User: An exposed isoleucine sits on a helix of the bacterial isochorismatase family protein YecD. How does this nanobody meet the surface around it?

Target: MKSALLVIDVQEGLFTPPPADAGAVVERINRLSAGARKAGAPVIFIQHQTAHQELPHGSDAWRLHAGLQVEEGDHRVEKTTPDSFLRTRLGPLLIANGVSRLVICGYSTEFCVDTTTRRAAGLGYPVTLAADAHTSHDKPHASGRQIREHHNATLSNIESFGVAINALPTADVRF

Starting nanobody: QVQLQESGGGLVQAGGSLRLSCAASGNINQFYVFGWYRQAPGKEREFVAAIEEEGFEYYADSVKGRFTISRDNAKNTVYLQMNSLKPEDTAVYYCASGPGKYWGQGTQVTVSS

In silico complex, binder last:
């Protein structure tokens, strides 16, 4: 089984101001992407964009976070919804690369990471969520860390998709 | 249960055209994305083209401009129009759906010089 790494929405505008544990999360994402490349697994950066507002394509806010390690062979996928598959080239790209399972990290835990993880499982991809490599901003109802911990527990407990979703620390993720 | 059945293969002269079909049955959720692959004798199976539910397409460099993938969602059928065929396109062509989970049995395409 061949894995790919999805790095969801780690972009300058979304990390200004920084979400919970931003520096540590970016560092862990770089460890994941290095491990993926070493194993021959595709690294796919997902960039959210808006037509007219905060994240227009090509803007400084839209650009990948400067702390990310990006290599020439890495892939980019642009999206306009929380679902990284909906109306994007992600599905065909995964097929073209022979990918049959996913490692997911990025931003935000309760929105694009949550949506894409559930969609991937529904499409038949086993998912490893990098438990300490996704994050969110503090909300009035919960801290970004509480949101991350909640989603690690909730997503990994969904059994009815027919494939597994696991939440593992970055150090335990294998490609 | 998902079942995929390819058809439309055959013998064709170089420069000619063929249209392959892949009829899919079963759970519609497994039809989000389709791929065509091919395997020549003594070679590894290689990717040809893919199409997802909204019509986004992706092609191997070796077939760009000559092959066109399309789908008819009402019939759960995917097509591969192959134009300007070359002897190196000779292979068994396979249809697949989902993350490599479902495969057809293949259809032979032979391109003579």
């Amino acid at each position: 089984m061949k894995s790919a790494l999805l790095v969801i929405d780690v972009q300058e505008g979304l990390f200004t101001p920084p979400p919970a544990d931003a520096g540590a999360v970016v560092e862990r994402i770089n460890r994941l992407s290095a491990g993926a490349r070493k194993a021959g697994a595709p690294v796919i950066f997902i960039q959210h964009q808006t037509a007219h507002q905060e994240l227009p394509h090509g803007s400084d806010a839209w650009r990948l976070h400067a702390g990310l390690q990006v290599e020439e062979g890495d892939h980019r996928v642009e999206k306009t919804t929380p679902d990284s598959f909906l109306r994007t080239r992600l599905g065909p790209l995964l097929i073209a690369n022979g990918v049959s399972r996913l490692v997911i990290c990025g931003y935000s835990t309760e929105f694009c990471v949550d949506t894409t993880t559930r969609r991937a499982a529904g499409l038949g991809y086993p998912v490893t969520l990098a438990a300490d490599a996704h994050t969110s901003h503090d909300k009035p109802h919960a801290s970004g860390r509480q949101i991350r911990e909640h989603h690690n527990a909730t997503l990994s407990n969904i059994e009815s998709f027919g494939v597994a979703i696991n939440a593992l620390p970055t150090a335990d993720v294998r490609f | 249960q998902v079942q995929l059945q390819e058809s439309g293969g055959g013998l064709v002269q170089a420069g000619g055209s063929l249209r392959l079909s892949c009829a899919a049955s079963g759970n519609i959720n497994q039809f989000y994305v389709f791929g065509w692959y091919r395997q020549a004798p003594g070679k590894e199976r290689e990717f040809v083209a893919a199409i997802e539910e909204e019509g986004f397409e992706y092609y191997a460099d070796s077939v760009k401009g000559r092959f066109t993938i399309s789908r008819d969602n009402a019939k759960n059928t995917v097509y591969l129009q192959m134009n300007s065929l070359k002897p190196e396109d000779t292979a068994v062509y396979y249809c697949a759906s989902g993350p490599g989970k479902y495969w057809g049995q293949g259809t032979q395409v032979t391109v003579s010089s």

Model: Every structure and binding effect here is computed, not measured. That isoleucine, target Ile95, lies against binder Val33, Tyr37, Phe47 and Ala50. CDR2 covers target Pro92 and the loop before the helix, while CDR3 reaches the loop carrying target Gly124.

User: What does G98Y+P99M do in CDR3?

Model: Binder Gly98 grazes target Ile95, and binder Pro99 rests on target Ser100, Gly124 and Tyr125. Predicted binding is greatly reduced. No reliable pose emerges; crowding or an altered loop shape may be responsible.

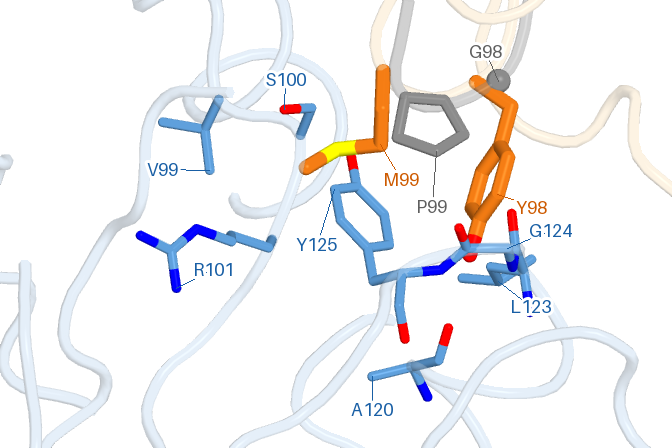
G98Y+P99M laid onto the earlier pose, with old side chains gray, new ones orange, and target residues, including Ser100, Gly124 and Tyr125, blue. Throughout, dashed lines are the polar contacts of just the one model drawn; the discussion ignores those that don't recur across predictions.

User: And Y32E in CDR1?

Model: Binder Tyr32 touches target Phe85, Gly91 and Leu123, and hydrogen-bonds to the Phe85 backbone. Computed binding goes down sharply, leaving the placement uncertain. A charged carboxylate probably suits this greasy patch poorly.

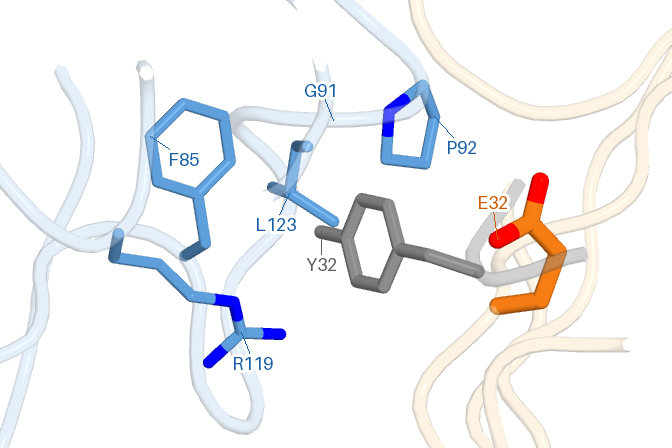
Y32E beside target Phe85, Gly91 and Leu123.

User: What about G100L+K101R?

Model: Neither CDR3 residue has a lasting target contact beforehand. Predicted binding is improved, making this the incumbent, the design that further mutations build on. The leucine meets target Ile95 and Gly98, and the arginine hydrogen-bonds to the backbone of target Gly124. Either addition could explain the gain.

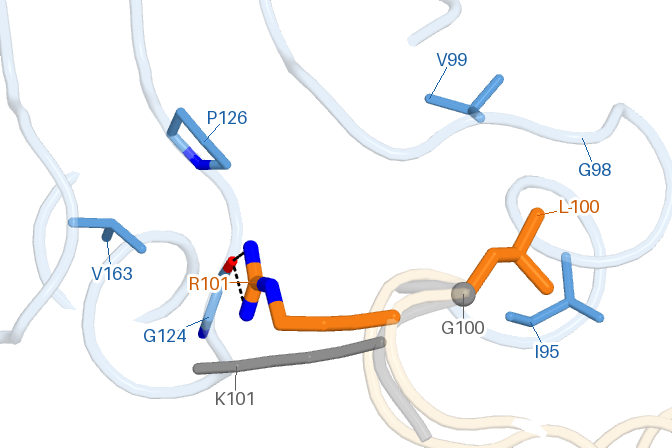
G100L+K101R with target Ile95, Gly98 and Gly124.

User: How does F56T+P99F fare?

Model: In CDR2, Phe56 lies against target Arg87 and Thr88; binder Pro99 contacts target Ser100, Gly124 and Tyr125. The pair is predicted to be very harmful. There is no dependable pose to interpret, though losing proline may again disturb CDR3.

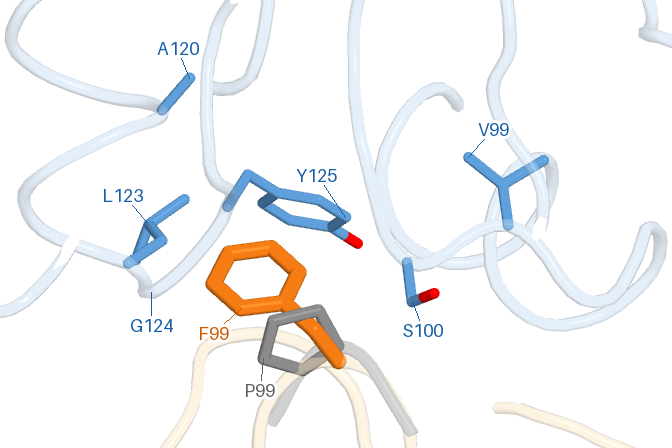
P99F laid onto the earlier pose, near target Ser100, Gly124 and Tyr125.

User: What happens with N29F+E52D?

Model: Asn29 in CDR1 brushes target Gly122 and Leu123, while Glu52 in CDR2 leans on target Pro92. Computed binding falls steeply. The complex is too uncertain for contacts to explain why.

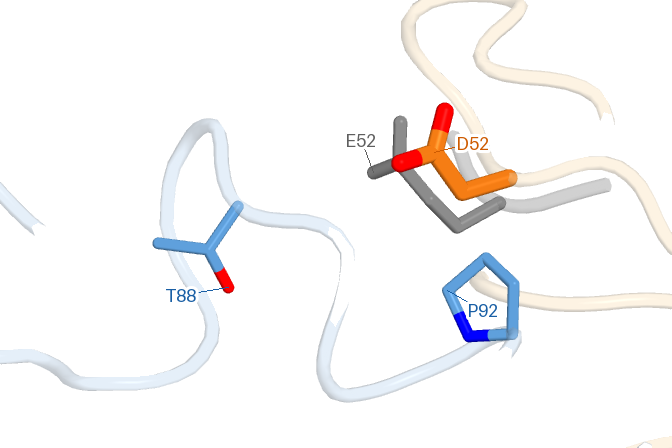
E52D near target Thr88 and Pro92.

User: And V33L+F56K?

Model: Val33 in CDR1 touches target Ile95, and binder Phe56 meets target Arg87 and Thr88. Predicted binding is much reduced, with no trustworthy placement. Leucine might crowd the helix, or lysine might repel the target's nearby arginines.

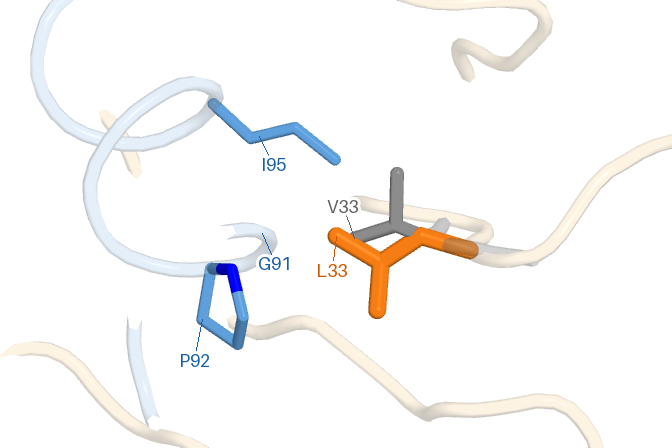
V33L beside target Gly91, Pro92 and Ile95.

User: What does the trial of E53A+G98F show?

Model: Glu53 in CDR2 forms a salt bridge with target Arg119, and binder Gly98 skims target Ile95. Computed binding goes far down, and no clear pose results. Removing the charge pair and adding a bulky ring are both plausible causes.

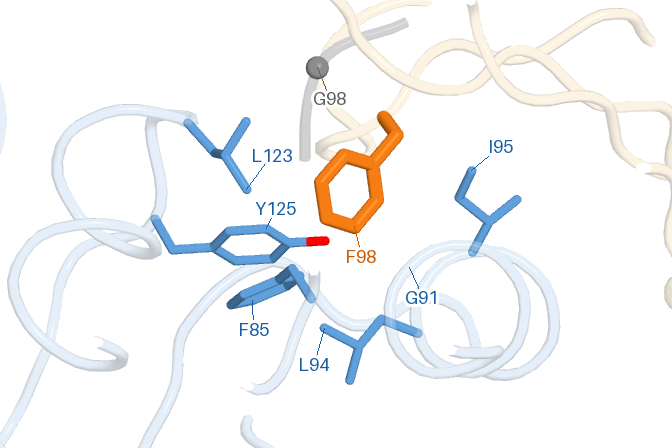
G98F among target Phe85, Ile95, Leu123 and Tyr125.

User: What about Y58E?

Model: Tyr58 in CDR2 lies along target Pro92, Leu93 and Ala96. Predicted binding is greatly improved, and this becomes the incumbent. The glutamate still touches Pro92 and forms a salt bridge with target Arg89. That charge pairing appears to be worth more than the ring's broader coverage of the helix.

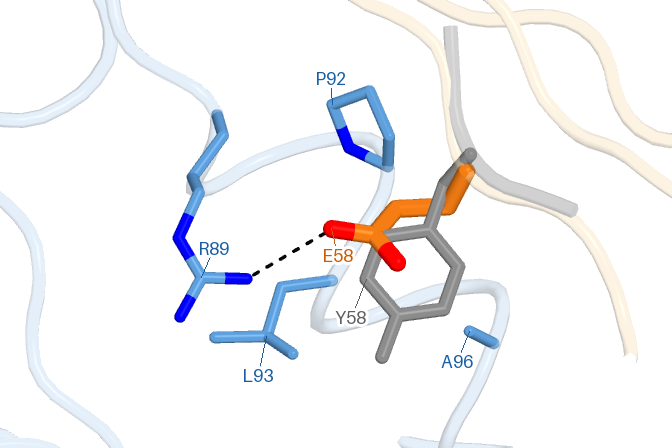
Y58E with target Arg89, Pro92, Leu93 and Ala96.

User: And E52D by itself?

Model: Binder Glu52 rests against target Pro92. Shortening it is predicted to be harmful. Aspartate keeps that contact, but binder Val33 loses its own with Pro92. Binder Tyr32, by now hydrogen-bonded to the backbone of target Gly91, leaves it for that of Phe85, and binder Glu54 gains a bond to the target's Arg87 backbone. The cost may lie in this rearrangement.

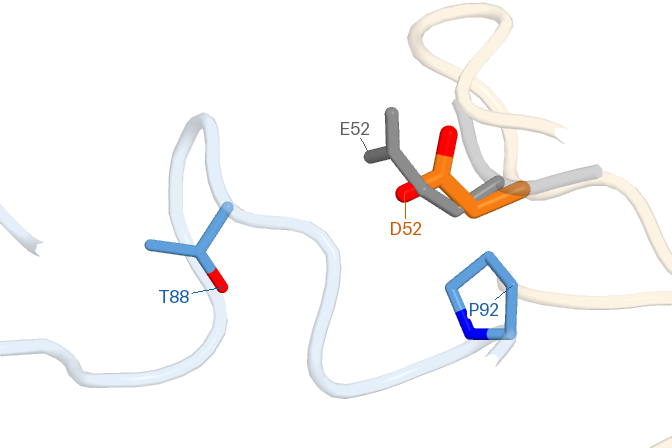
E52D alongside target Thr88 and Pro92.

User: What does A50V do?

Model: Ala50 in CDR2 sits against target Pro92 and Ile95. Computed binding drops a long way. Valine touches the same residues, while binder Val33 parts from target Pro92, suggesting too little room for a branched side chain.

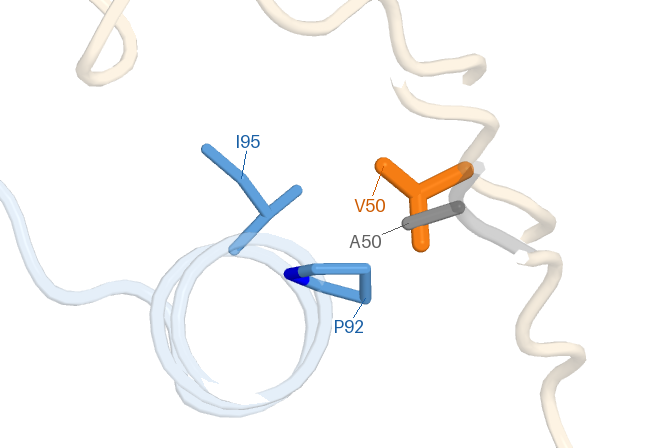
A50V facing target Pro92 and Ile95.

User: How about V33A+F56I?

Model: In the incumbent, Val33 contacts target Pro92 and Ile95, and Phe56 spans target Arg87, Thr88 and Arg89. Computed binding goes up, so both mutations are kept. Alanine only grazes Ile95, while isoleucine retains the ring's partners. Smaller side chains may let the surfaces settle together, but the contacts give no clear explanation, and neither mutation can be credited alone.

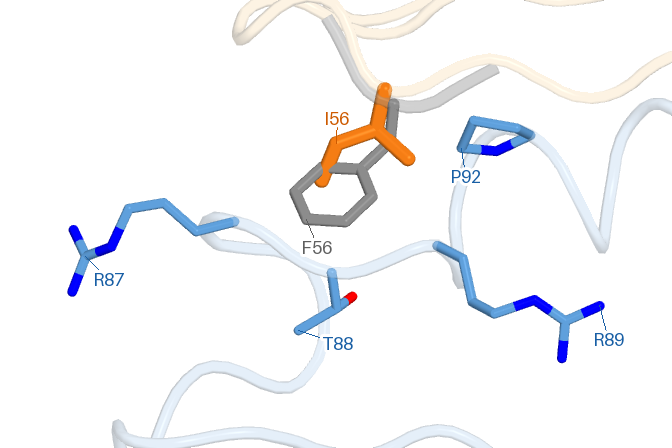
F56I beside target Arg87, Thr88 and Arg89.

User: What comes of Q30W+Y32F in CDR1?

Model: Binder Gln30 lightly touches target Leu123. Binder Tyr32 contacts target Phe85, Gly91 and Leu123, hydrogen-bonding to the Gly91 backbone. Predicted binding is essentially unchanged, so the incumbent stays. Phenylalanine keeps the ring contacts without the hydrogen bond, and tryptophan reaches target Gly124. The hydroxyl may be dispensable, or tryptophan may offset its loss.

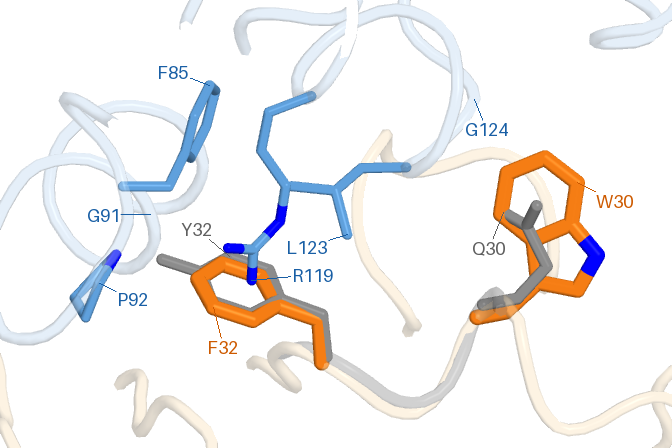
Q30W+Y32F with target Phe85, Gly91, Leu123 and Gly124.

User: And N29L+I56L?

Model: Binder Asn29 now has no persistent contact, while binder Ile56 covers target Arg87, Thr88 and Arg89. Predicted binding is sharply reduced. Binder Leu29 just brushes target Gly122, and binder Leu56 misses target Arg89. Side-chain shape at 56 may matter, although this trial does not isolate it.

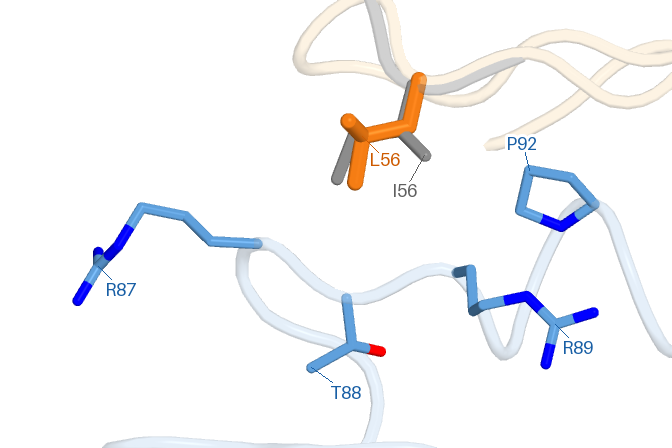
I56L near target Arg87, Thr88 and Arg89.

User: What is the effect of G35I?

Model: Gly35 in CDR1 scarcely reaches target Ile95. The mutation is predicted to be very harmful. The new side chain contacts Ile95, but binder Tyr37 loses its packing and backbone hydrogen bond there, and binder Tyr32 leaves target Phe85. Glycine probably leaves space that the target's isoleucine needs.

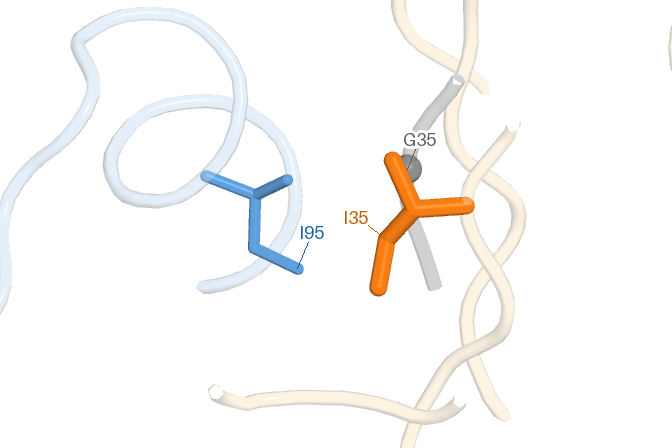
G35I next to target Ile95.

User: What about Q30Y+A33P?

Model: Binder Gln30 and Ala33 make only glancing contact with target Leu123 and Ile95, respectively. Computed binding goes down heavily. The new tyrosine finds no stable partner. Proline meets target Gly91 and Ile95, but binder Tyr32 loses target Phe85 and Gly91, hydrogen bond included. Proline's constrained backbone may distort CDR1.

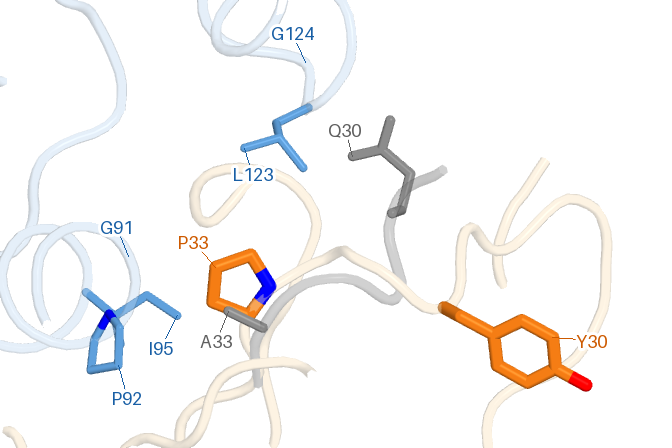
Q30Y+A33P with target Gly91, Ile95 and Leu123.

User: How does E52D+E54Y compare?

Model: In CDR2, Glu52 touches target Pro92 and Glu54 touches target Arg87. A large reduction in predicted binding follows. Aspartate stays on Pro92, joined by binder Ile56, while the new tyrosine shifts to target Leu86. Binder Tyr32 loses its hydrogen bond to target Gly91, as with E52D alone. Removing a negative charge near Arg87 may add to the cost.

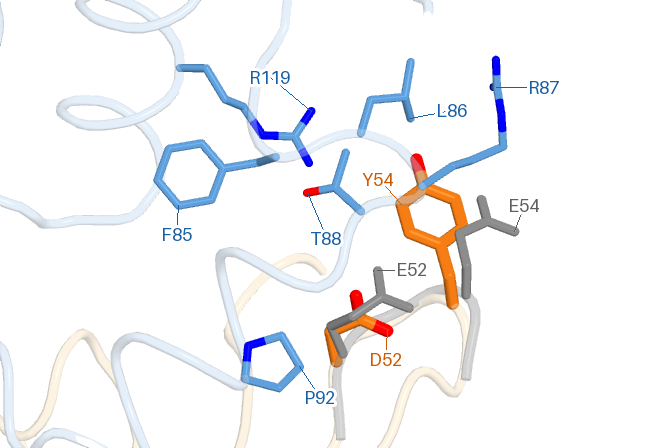
E52D+E54Y near target Leu86, Arg87 and Pro92.

User: And E54H+G98W?

Model: Binder Glu54 lies against target Arg87, and binder Gly98 has no consistent contact. This pair is predicted to be harmful. Histidine keeps Arg87, tryptophan reaches target Ile95, and binder Glu58 gains target Ala96. However, binder Tyr37 loses its packing and hydrogen bond with Ile95, and binder Tyr32 loses target Phe85. As with G35I, added bulk seems to displace existing contacts.

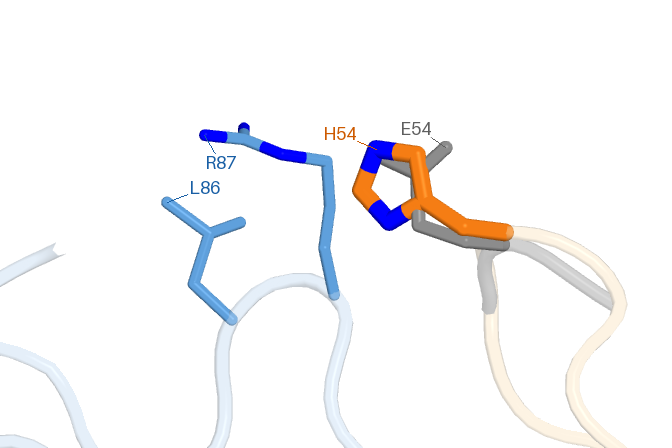
E54H beside target Leu86 and Arg87.

User: Which design comes out best overall?

Model: The incumbent carrying V33A+F56I+Y58E+G100L+K101R. Its predicted binding is greatly improved over the start, and its interface is modelled with confidence.

Final nanobody: QVQLQESGGGLVQAGGSLRLSCAASGNINQFYAFGWYRQAPGKEREFVAAIEEEGIEEYADSVKGRFTISRDNAKNTVYLQMNSLKPEDTAVYYCASGPLRYWGQGTQVTVSS

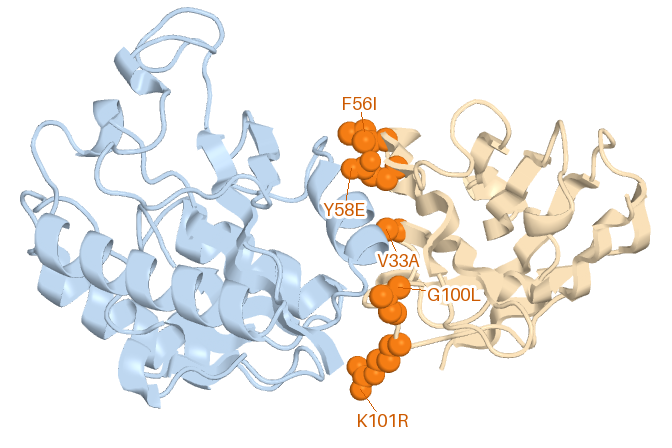
The whole final complex, with the target pale blue, the binder pale orange, and side chains that differ from the start as orange spheres.

User: What does this target want from a binder?

Model: The predictions favor a hydrophobic cradle for target Ile95, built from binder Tyr37, Phe47, Ala50 and Leu100, with Tyr37 also bonding to the backbone. They favor an aromatic ring at binder position 32, against target Phe85 and Leu123, and acidic side chains facing the target's arginines. Binder Glu58 opposite Arg89 has the clearest support; binder Glu53 at Arg119 and Glu54 at Arg87 change only in paired mutations. Glutamate is also preferred to aspartate at binder position 52.

Paired trials likewise support binder Ala33, Ile56, Pro99 and Leu100. Binder Arg101 is carried along, though its hydrogen bond is not among the final contacts.

The predictions argue against bulk at binder positions 35 and 50, and probably 98, and against a negative charge at 32. Extra contact with target Ile95 is disfavored when it dislodges binder Tyr32 or Tyr37.